The target is UPF0225 protein GSU1048, a bacterial protein.

Target: MTNLCPCGTGKSFGECCEPLVTGARAALTAEELMRSRYTAYTRAEIGYIHDTTHPDHRADFDEKGTREWAESSQWEGLEILATAGGGPADTEGRVEFIARYRDTGGRRTHHELAEFRKVDDAWYFTDGYGIKPQPAVSTKIGRNDPCTCGSGKKYKKCCGA

Starting binder: ESDMEFLIRLIREMAKTEPPDNSFKILNRLRREYPDYDFDVIPQQLRRIWRRIQRGEDLDDLQ

Predicted complex (target, then binder):
């Protein structure tokens, strides 16, 4: 059975994230680090997530919360949407991604712009920002949105009733 | 009231009533109680806000 890497590169775990998560080598790019951190969540490798967090930002690292998130979630995939910087020659990078998972409350989408910094040839996560949905450009109609039929009523009280 | 002001108010209420013991529980409570509201935060940010509230710090710089 093929042991595909959870991070979605299409490579096996052993050819992709395993060397990073086990400490056999360092990530060469911010994206590679991001993928390895996602894989670490899927495997509850909390120490790796801690150790790849930049030391100046570790005061905000919540080991208990991180472990609970990793262990309580059925991880369904990672999608890298964009990167800015973060290449082998860069010292800073940003990676915008979506991680999808299920928990007792159902399916979840975690959309983040993560920031990374390279110090002494090692990449670290520094901070992240949640990304709001694009409310003006959506093919789905929210319950409280104006109905598309032109009635002036909310969708939930008109065509979605 | 800005989204950040609202978030801080909710976290302060949690601290006074039934304090969660980690930032993932803060996030889950927000999602459970306000399922239609996107707080636009990650657990690291919630941990930072929580720690500052517990220290009695002024959070005006976030608002």
């Amino acid at each position: 059975m093929t042991n595909l890497c959870p991070c979605g590169t299409g490579k096996s775990f052993g050819e992709c994230c395993e060397p990073l998560v086990t400490g056999a080598r360092a990530a060469l790019t911010a994206e590679e680090l991001m993928r390895s951190r996602y894989t670490a969540y899927t495997r509850a490798e909390i120490g790796y997530i801690h150790d790849t967090t930049h030391p100046d930002h570790r005061a905000d690292f919540d080991e208990k919360g991180t472990r609970e998130w990793a262990e309580s979630s059925q991880w369904e995939g990672l999608e890298i949407l964009a990167t800015a910087g973060g290449g082998p020659a860069d010292t800073e990078g940003r990676v915008e991604f979506i991680a999808r998972y299920r928990d007792t409350g159902g399916r979840r989408t975690h959309h983040e712009l993560a920031e990374f910094r390279k110090v002494d040839d090692a990449w670290y996560f520094t901070d992240g920002y949640g990304i709001k949905p694009q409310p003006a450009v959506s093919t789905k109609i929210g319950r409280n949105d104006p109905c598309t039929c032109g009635s002036g009523k909310k969708y939930k009280k008109c065509c979605g009733a | 009231e800005s989204d950040m002001e609202f978030l801080i108010r909710l976290i302060r209420e949690m601290a006074k009533t039934e304090p969660p013991d980690n930032s993932f529980k803060i996030l889950n409570r927000l999602r459970r109680e306000y399922p239609d509201y996107d707080f636009d935060v990650i657990p690291q940010q919630l941990r930072r806000i929580w720690r500052r509230i517990q220290r009695g710090e002024d959070l005006d710089d976030l608002q």

The structures below, and every change in binding, come from computation and not from measurement.

### Trial 1: Ile42Thr

After Ile42Thr, the binder is predicted to hold on to the target much more tightly than the template does, the template being the best design so far and here the starting binder. Binder residue 42 sits in a loop, where Ile42 lies against target residues His110, Glu112 and Gly128. Thr42 touches Trp69 and His110 instead. The binder also shifts: its Asp40 gains a hydrogen bond to His110, and its Arg31 a salt bridge with Asp103, while Asp21 and Asn22 leave Lys64. A smaller, more polar side chain probably suits this mixed surface better than Ile. The substitution is carried forward.

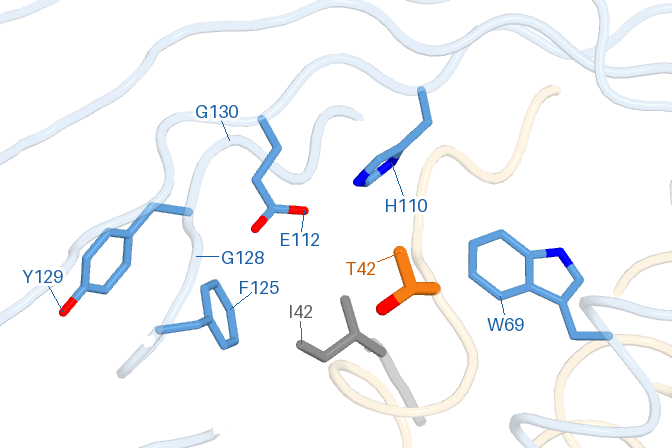
Ile42Thr in close-up, with the old side chain in gray, the new one in orange and target residues, including Trp69, His110, Glu112 and Gly128, in blue. Each close-up shows one of several predicted models, with close polar atoms joined by dashes; the text follows the consensus of the predictions, so the two can differ.

### Trial 2: Asp40Leu

In the Asp40Leu variant, the interaction with the target is predicted to be greatly weakened. In the template, which now carries Thr42, the loop residue Asp40 rests against the target's His110 and hydrogen-bonds to it, and its side chain also bonds to the backbone of His111. For Leu40 the model gives no reliable placement, so its new contacts cannot be read. Leu can neither carry the charge nor make the hydrogen bonds of Asp, which probably accounts for the loss. The template stays as it is.

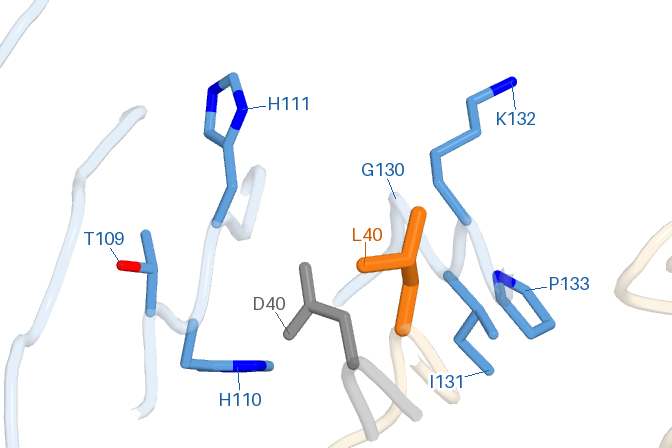
Asp40Leu, with the variant laid onto the earlier design's pose, near target residues His110, His111 and Lys132.

### Trial 3: Met4Ile

With Met4Ile, this binder is predicted to grip the target about the same. Met4, in the binder's first helix, lies against the target's Ile131. Ile4 keeps no lasting contact with the target, yet the predicted binding hardly changes. The contact with Ile131 therefore seems to contribute little. Met4 remains in the template.

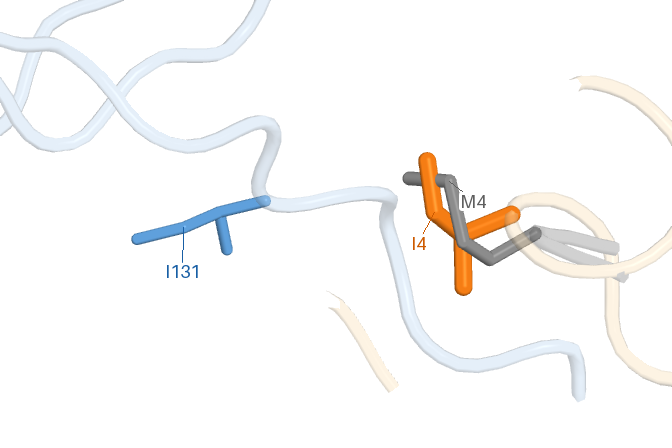
Met4Ile in close-up, with target residue Ile131.

### Trial 4: Gln45Leu

Gln45Leu is predicted to render the binder less sticky toward the target. Gln45, in the third helix, has only light contact with the target's His110, Glu112, Gly128 and Tyr129; Leu45 has no lasting contact at all. The binder shifts as well. Its Asp3 and Asp21 gain salt bridges with Lys132 and Lys64, but Arg31 loses its salt bridge with Asp103 and Asp40 its hydrogen bond to His110. Leu lacks the polar group of Gln, a likely disadvantage beside these polar residues. The substitution is not kept.

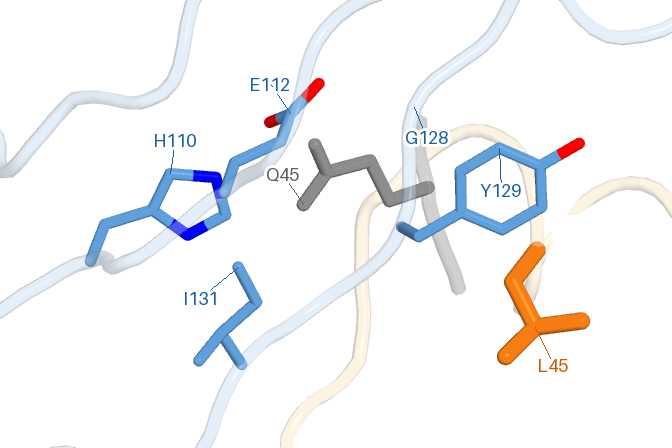
Gln45Leu in close-up, with target residues His110, Glu112, Gly128 and Tyr129.

### Trial 5: Asp40Tyr

After Asp40Tyr, the binder is predicted to hold on to the target much more loosely than the template does. Asp40 has its hydrogen bonds to His110 and to the backbone of His111 in the target. Tyr40 turns up elsewhere, against Gly130, Ile131 and Lys132. Thr42 moves off Trp69 and onto Glu112, and Gln44 loses contacts with Asp60 and Phe61, although Asp21 and Lys25 gain salt bridges with Lys64 and Glu68. The large, uncharged Tyr probably cannot stand in for the compact, charged Asp. Asp40 is retained.

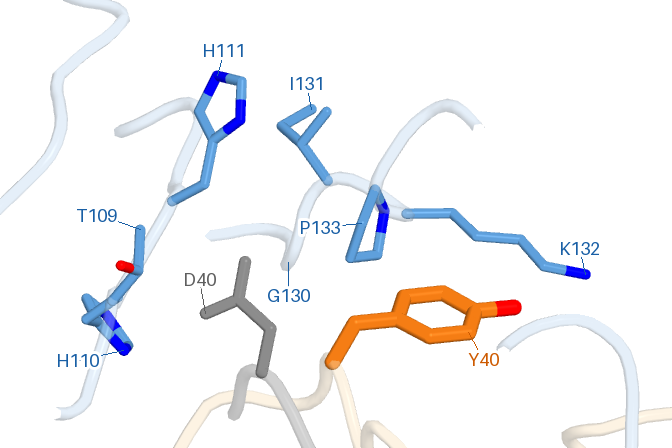
Asp40Tyr in close-up, with target residues His110, His111, Gly130, Ile131 and Lys132.

### Trial 6: Gln44Lys

In the Gln44Lys variant, the interaction with the target is predicted to be greatly weakened. Gln44, in the binder's third helix, lies against the target's Phe61, and its side chain hydrogen-bonds to the backbone of Asp60 and Asp62. With Lys44 the modelled binder has no dependable position, so no replacement contacts can be described. Lys would bring a positive charge near acidic residues, but that attraction evidently does not rescue the prediction. The template is unchanged.

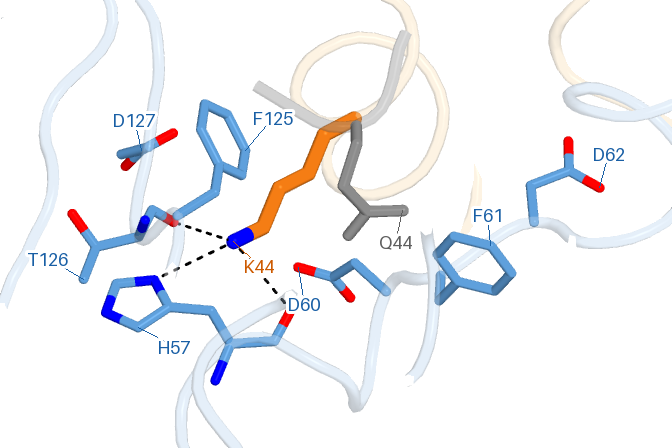
Gln44Lys in close-up, with target residues Asp60, Phe61, Asp62 and Asp127.

### Trial 7: Asp40Pro

With Asp40Pro, this binder is predicted to grip the target much worse. The substitution again removes the Asp side chain that contacts His110 and hydrogen-bonds to the backbone of His111 in the target. The placement of the Pro40 variant is too uncertain to show what takes over. Like Leu, Pro has no charge and no side-chain group for hydrogen bonding, so it probably cannot replace what Asp40 does here. The template keeps Asp40.

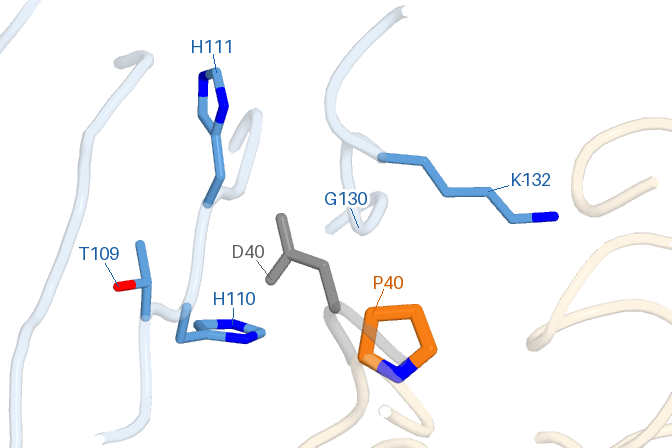
Asp40Pro in close-up, with target residues His110, His111 and Lys132.

### Trial 8: Ser23Arg

Ser23Arg is predicted to render the binder much less sticky toward the target. Ser23 lies in the second helix, where both its backbone and its side chain hydrogen-bond to the target's Asp62. The Arg23 variant has no trustworthy modelled position, so its contacts remain unknown. Opposite charge alone might seem to favor Arg beside Asp62, but its much larger side chain probably does not fit where Ser does. The substitution is set aside.

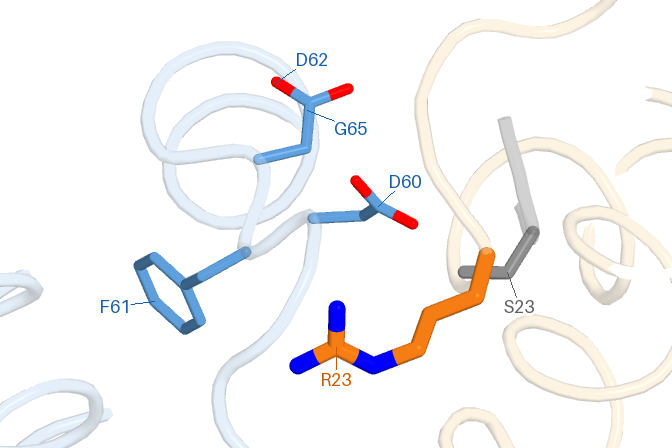
Ser23Arg in close-up, with target residues Asp60, Phe61, Asp62 and Gly65.

### Trial 9: Thr42Tyr

After Thr42Tyr, the binder is predicted to hold on to the target more loosely than the template does. Tyr42 lies against the same target residues as Thr42, Trp69 and His110. The binder shifts, however, and Arg48 no longer rests against Asp127. Lys25 also moves away from Lys64, a residue of like charge, which should not hurt. The retained contacts do not explain the loss; the greater size of Tyr is a possible cause. Thr42 stays in the template.

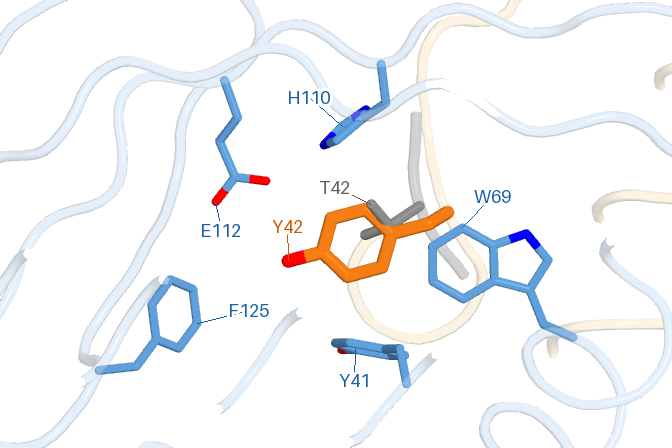
Thr42Tyr in close-up, with target residues Trp69, His110 and Glu112.

### Trial 10: Arg31Leu

In the Arg31Leu variant, the interaction with the target is predicted to be greatly weakened. Arg31, in the second helix, forms a salt bridge with the target's Asp103, hydrogen-bonds to Tyr101 and lies against Arg108 despite their like charges. Leu31 keeps only the contact with Arg108. Elsewhere, Arg48 loses hydrogen bonds to the backbone of His57 and Thr126. The missing positive charge probably matters, since Leu cannot pair with Asp103. Arg31 is retained.

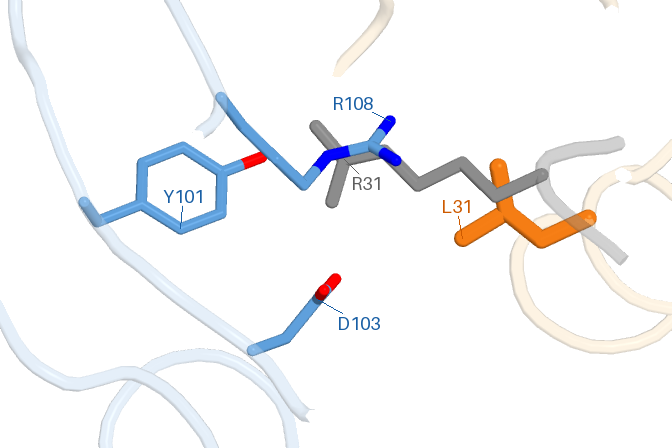
Arg31Leu in close-up, with target residues Tyr101, Asp103 and Arg108.

### Trial 11: Arg31Ala

With Arg31Ala, this binder is predicted to grip the target much worse. The same Arg31 contacts are at stake: the salt bridge with Asp103, the hydrogen bond to Tyr101 and the contact with Arg108. The model does not settle the Ala31 variant into a clear position. Ala has neither the charge nor the reach of Arg, so it probably cannot supply any of these interactions. The template does not change.

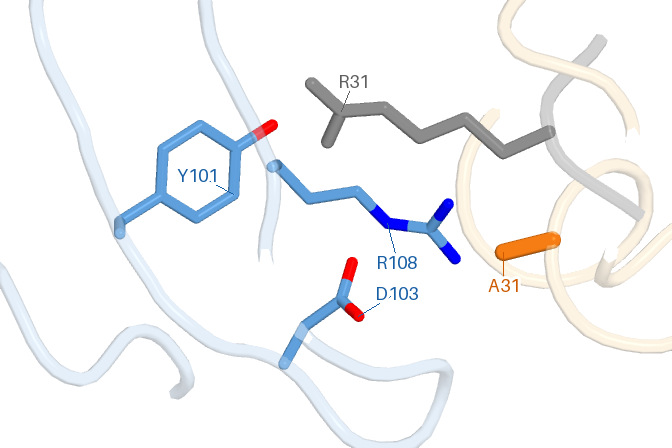
Arg31Ala in close-up, with target residues Tyr101, Asp103 and Arg108.

### Trial 12: Arg31Gln

Arg31Gln is predicted to render the binder much less sticky toward the target. Gln31 still lies against the target's Arg108, but the hydrogen bond to Tyr101 and the salt bridge with Asp103 are gone. In the shifted pose, Asp40 also loses its contacts with His110, while Asp3 and Asp21 gain salt bridges with Lys132 and Lys64. Gln is polar but uncharged, which suggests that polarity alone is not enough at this position. Arg31 remains.

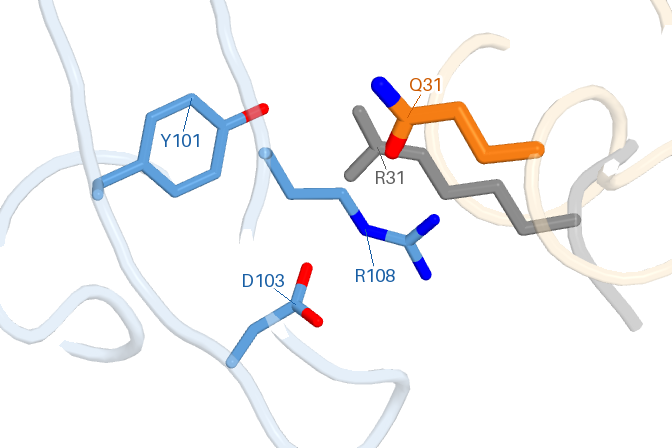
Arg31Gln in close-up, with target residues Tyr101, Asp103 and Arg108.

### Trial 13: Asp21Thr

After Asp21Thr, the binder is predicted to hold on to the target about as tightly as the template does. Residue 21 is in a loop, and neither Asp21 in this template nor Thr21 has a lasting contact with the target. The binder shifts, and Gln44 loses its hydrogen bonds to the backbone of Asp60 and Asp62. Why that costs so little is not clear from the contacts. Asp21 is kept.

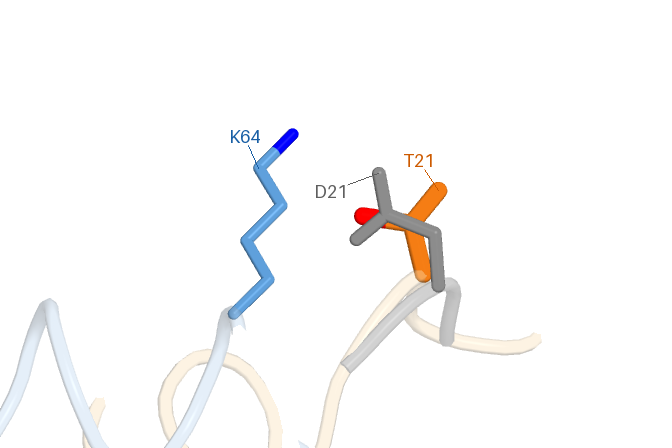
Asp21Thr in close-up, with target residue Lys64.

### Trial 14: Leu27Arg

In the Leu27Arg variant, the interaction with the target is predicted to be greatly weakened. Leu27, in the second helix, has no lasting contact with the target, whereas Arg27 lies against Trp69. In the new pose, Phe24 loses its contacts with Gly65 and Trp69, and Asn22 its hydrogen bond to Glu68. Pro43 gains contacts with Gly65 and Thr66, and Gln44 with Asp60. The bulky Arg may displace Phe24 from Trp69. The substitution is not carried forward.

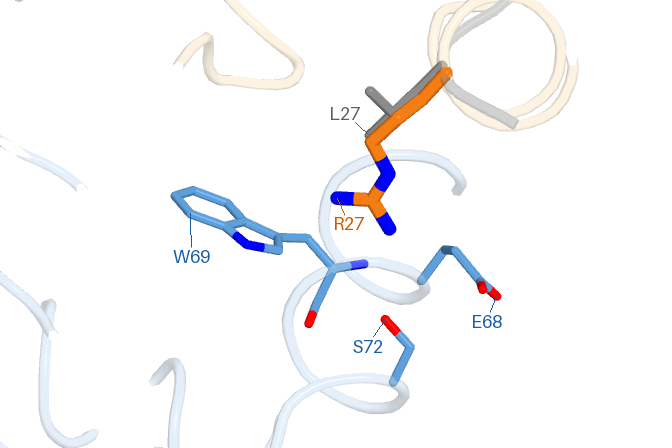
Leu27Arg, with the old binder laid onto the new pose, near target residues Glu68, Trp69 and Ser72.

### Trial 15: Gln44Arg

With Gln44Arg, this binder is predicted to grip the target much worse. Arg44 forms salt bridges with the target's Asp60 and Asp127, lies against Phe125 and hydrogen-bonds to the backbone of His57. It gives up Gln44's contacts with Phe61 and the backbone of Asp60 and Asp62. The binder shifts, so that Glu1 and Phe6 reach Arg143, while Arg31 loses its salt bridge with Asp103 and Phe24 leaves Ser72. The new charge pairs probably do not repay the disruption elsewhere. Gln44 stays.

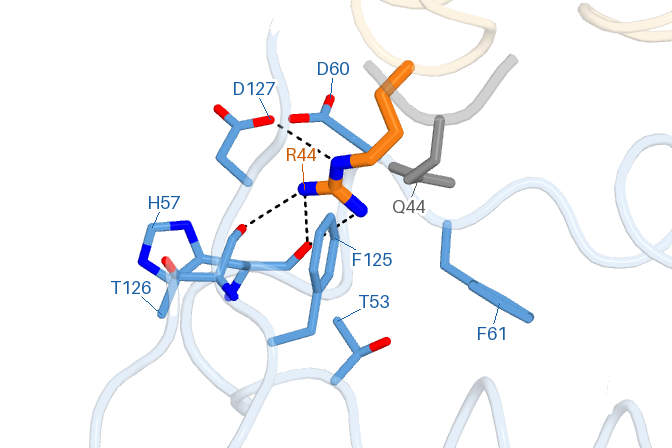
Gln44Arg in close-up, with target residues His57, Asp60, Phe61, Phe125 and Asp127.

### Trial 16: Asp3Pro

Asp3Pro is predicted to render the binder stickier toward the target. Position 3 is in the first helix, and neither Asp3 nor Pro3 has a lasting contact with the target. The changes lie elsewhere: Asp21 gains a salt bridge with Lys64, Asn22 touches Lys64 and Pro43 reaches Gly65. Lys25 moves away from Lys64, while Arg48 loses hydrogen bonds to the backbone of His57 and Thr126. The benefit appears indirect, and the contacts do not show how Pro3 produces it. The template now carries both Thr42 and Pro3.

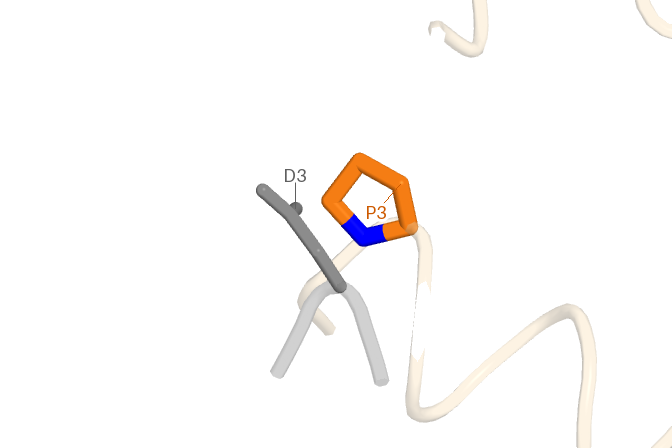
Asp3Pro, with the old binder laid onto the new pose and no target residue close enough to be drawn.

### Trial 17: Pro43Thr

After Pro43Thr, the binder is predicted to hold on to the target much more loosely than the template does. Pro43, at the third helix, lies against the target's Gly65 and Trp69. No firm placement emerges for the Thr43 variant, so its contacts cannot be compared directly. Thr is more polar than Pro, and is probably a poorer partner for the broad aromatic surface of Trp69. Pro43 is retained.

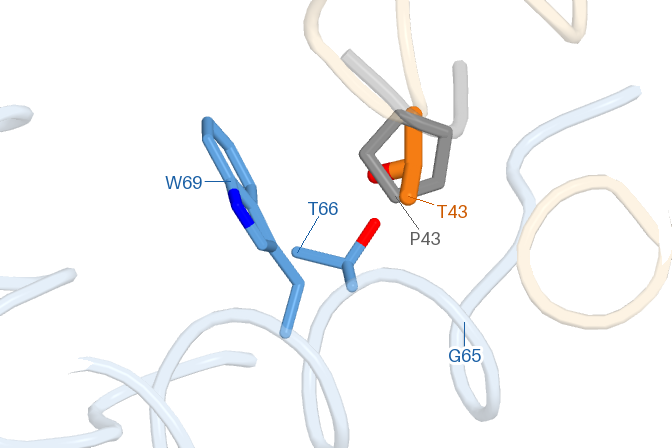
Pro43Thr, with the variant laid onto the earlier design's pose, near target residues Gly65, Thr66 and Trp69.

### Trial 18: Ser23Ala

In the Ser23Ala variant, the interaction with the target is predicted to be weakened. Ser23 hydrogen-bonds to the target's Asp62 through both backbone and side chain; Ala23 has only a faint contact with that residue. Asp21 also loses its salt bridge with Lys64, Asn22 its contact with Lys64, and Pro43 its contact with Gly65. Ala is small enough but has no hydroxyl group, so the lost side-chain hydrogen bond probably contributes. The template keeps Ser23.

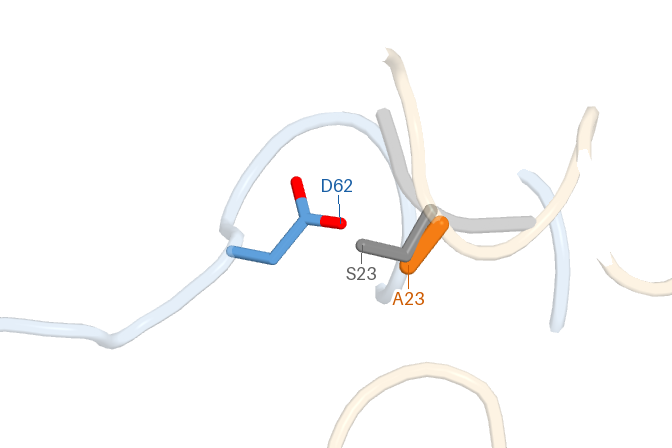
Ser23Ala in close-up, with target residue Asp62.

### Trial 19: Asn28Gln

With Asn28Gln, this binder is predicted to grip the target about the same. Residue 28 is in the second helix, and neither Asn28 nor Gln28 has a lasting contact with the target. The two side chains are both polar and uncharged, differing mainly in length, so a small effect away from the interface is unsurprising. Asn28 remains in the template.

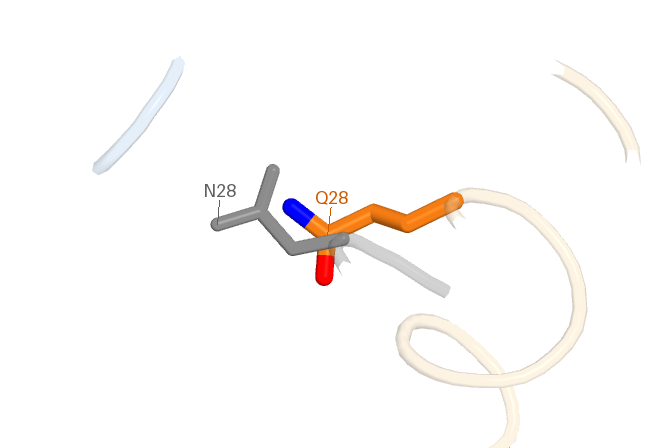
Asn28Gln in close-up, with no target residue close enough to be drawn.

### The final design

The best design overall combines Ile42Thr and Asp3Pro, and is predicted to bind much more tightly than the starting binder.

Final binder: ESPMEFLIRLIREMAKTEPPDNSFKILNRLRREYPDYDFDVTPQQLRRIWRRIQRGEDLDDLQ

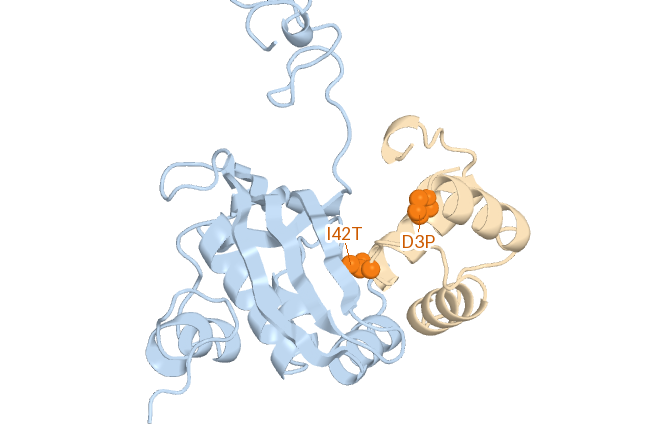
The whole final complex, with the target in pale blue, the binder in pale orange and the side chains that differ from the start as orange spheres.

### What this target wants from a binder

The predictions favor a binder whose second and third helices, with the loops before them, carry the interface. At position 31 they favor a positively charged Arg near Tyr101 and Asp103; Leu, Ala and Gln all fare much worse. At position 40 they favor Asp, which can hydrogen-bond to His110 and the backbone of His111; Leu, Tyr and Pro do not replace it.

Position 23 favors a small side chain with a hydroxyl group beside Asp62, since both Ala and Arg weaken the prediction. Position 44 favors the uncharged, polar Gln: Lys and Arg fare much worse, even though Arg finds acidic partners. Near Trp69, Thr42 does better than Ile or Tyr, and Pro43 better than Thr. Gln45 is preferred to Leu, and in the final model it hydrogen-bonds to Glu112 and the backbone of Gly128.

Other parts of the final interface are untested. Phe24 lies against Gly65, Glu68 and Trp69, while Arg47, Arg48 and Arg51 form salt bridges with Asp60 or Asp127. These suggest an aromatic side chain and positive charges at those positions, but no substitution there checks it.

Positions away from the target need separate care. Pro3 helps without touching it, and Arg27 harms although it gains a contact. Met4 and Asn28 each tolerate the one change tried. So does Asp21, but that trial precedes Pro3, after which Asp21 pairs with Lys64. The predictions favor avoiding uncharged replacements at 31 and 40, added positive charge at 23, 27 and 44, and the assumption that a new contact always pays for a shifted pose.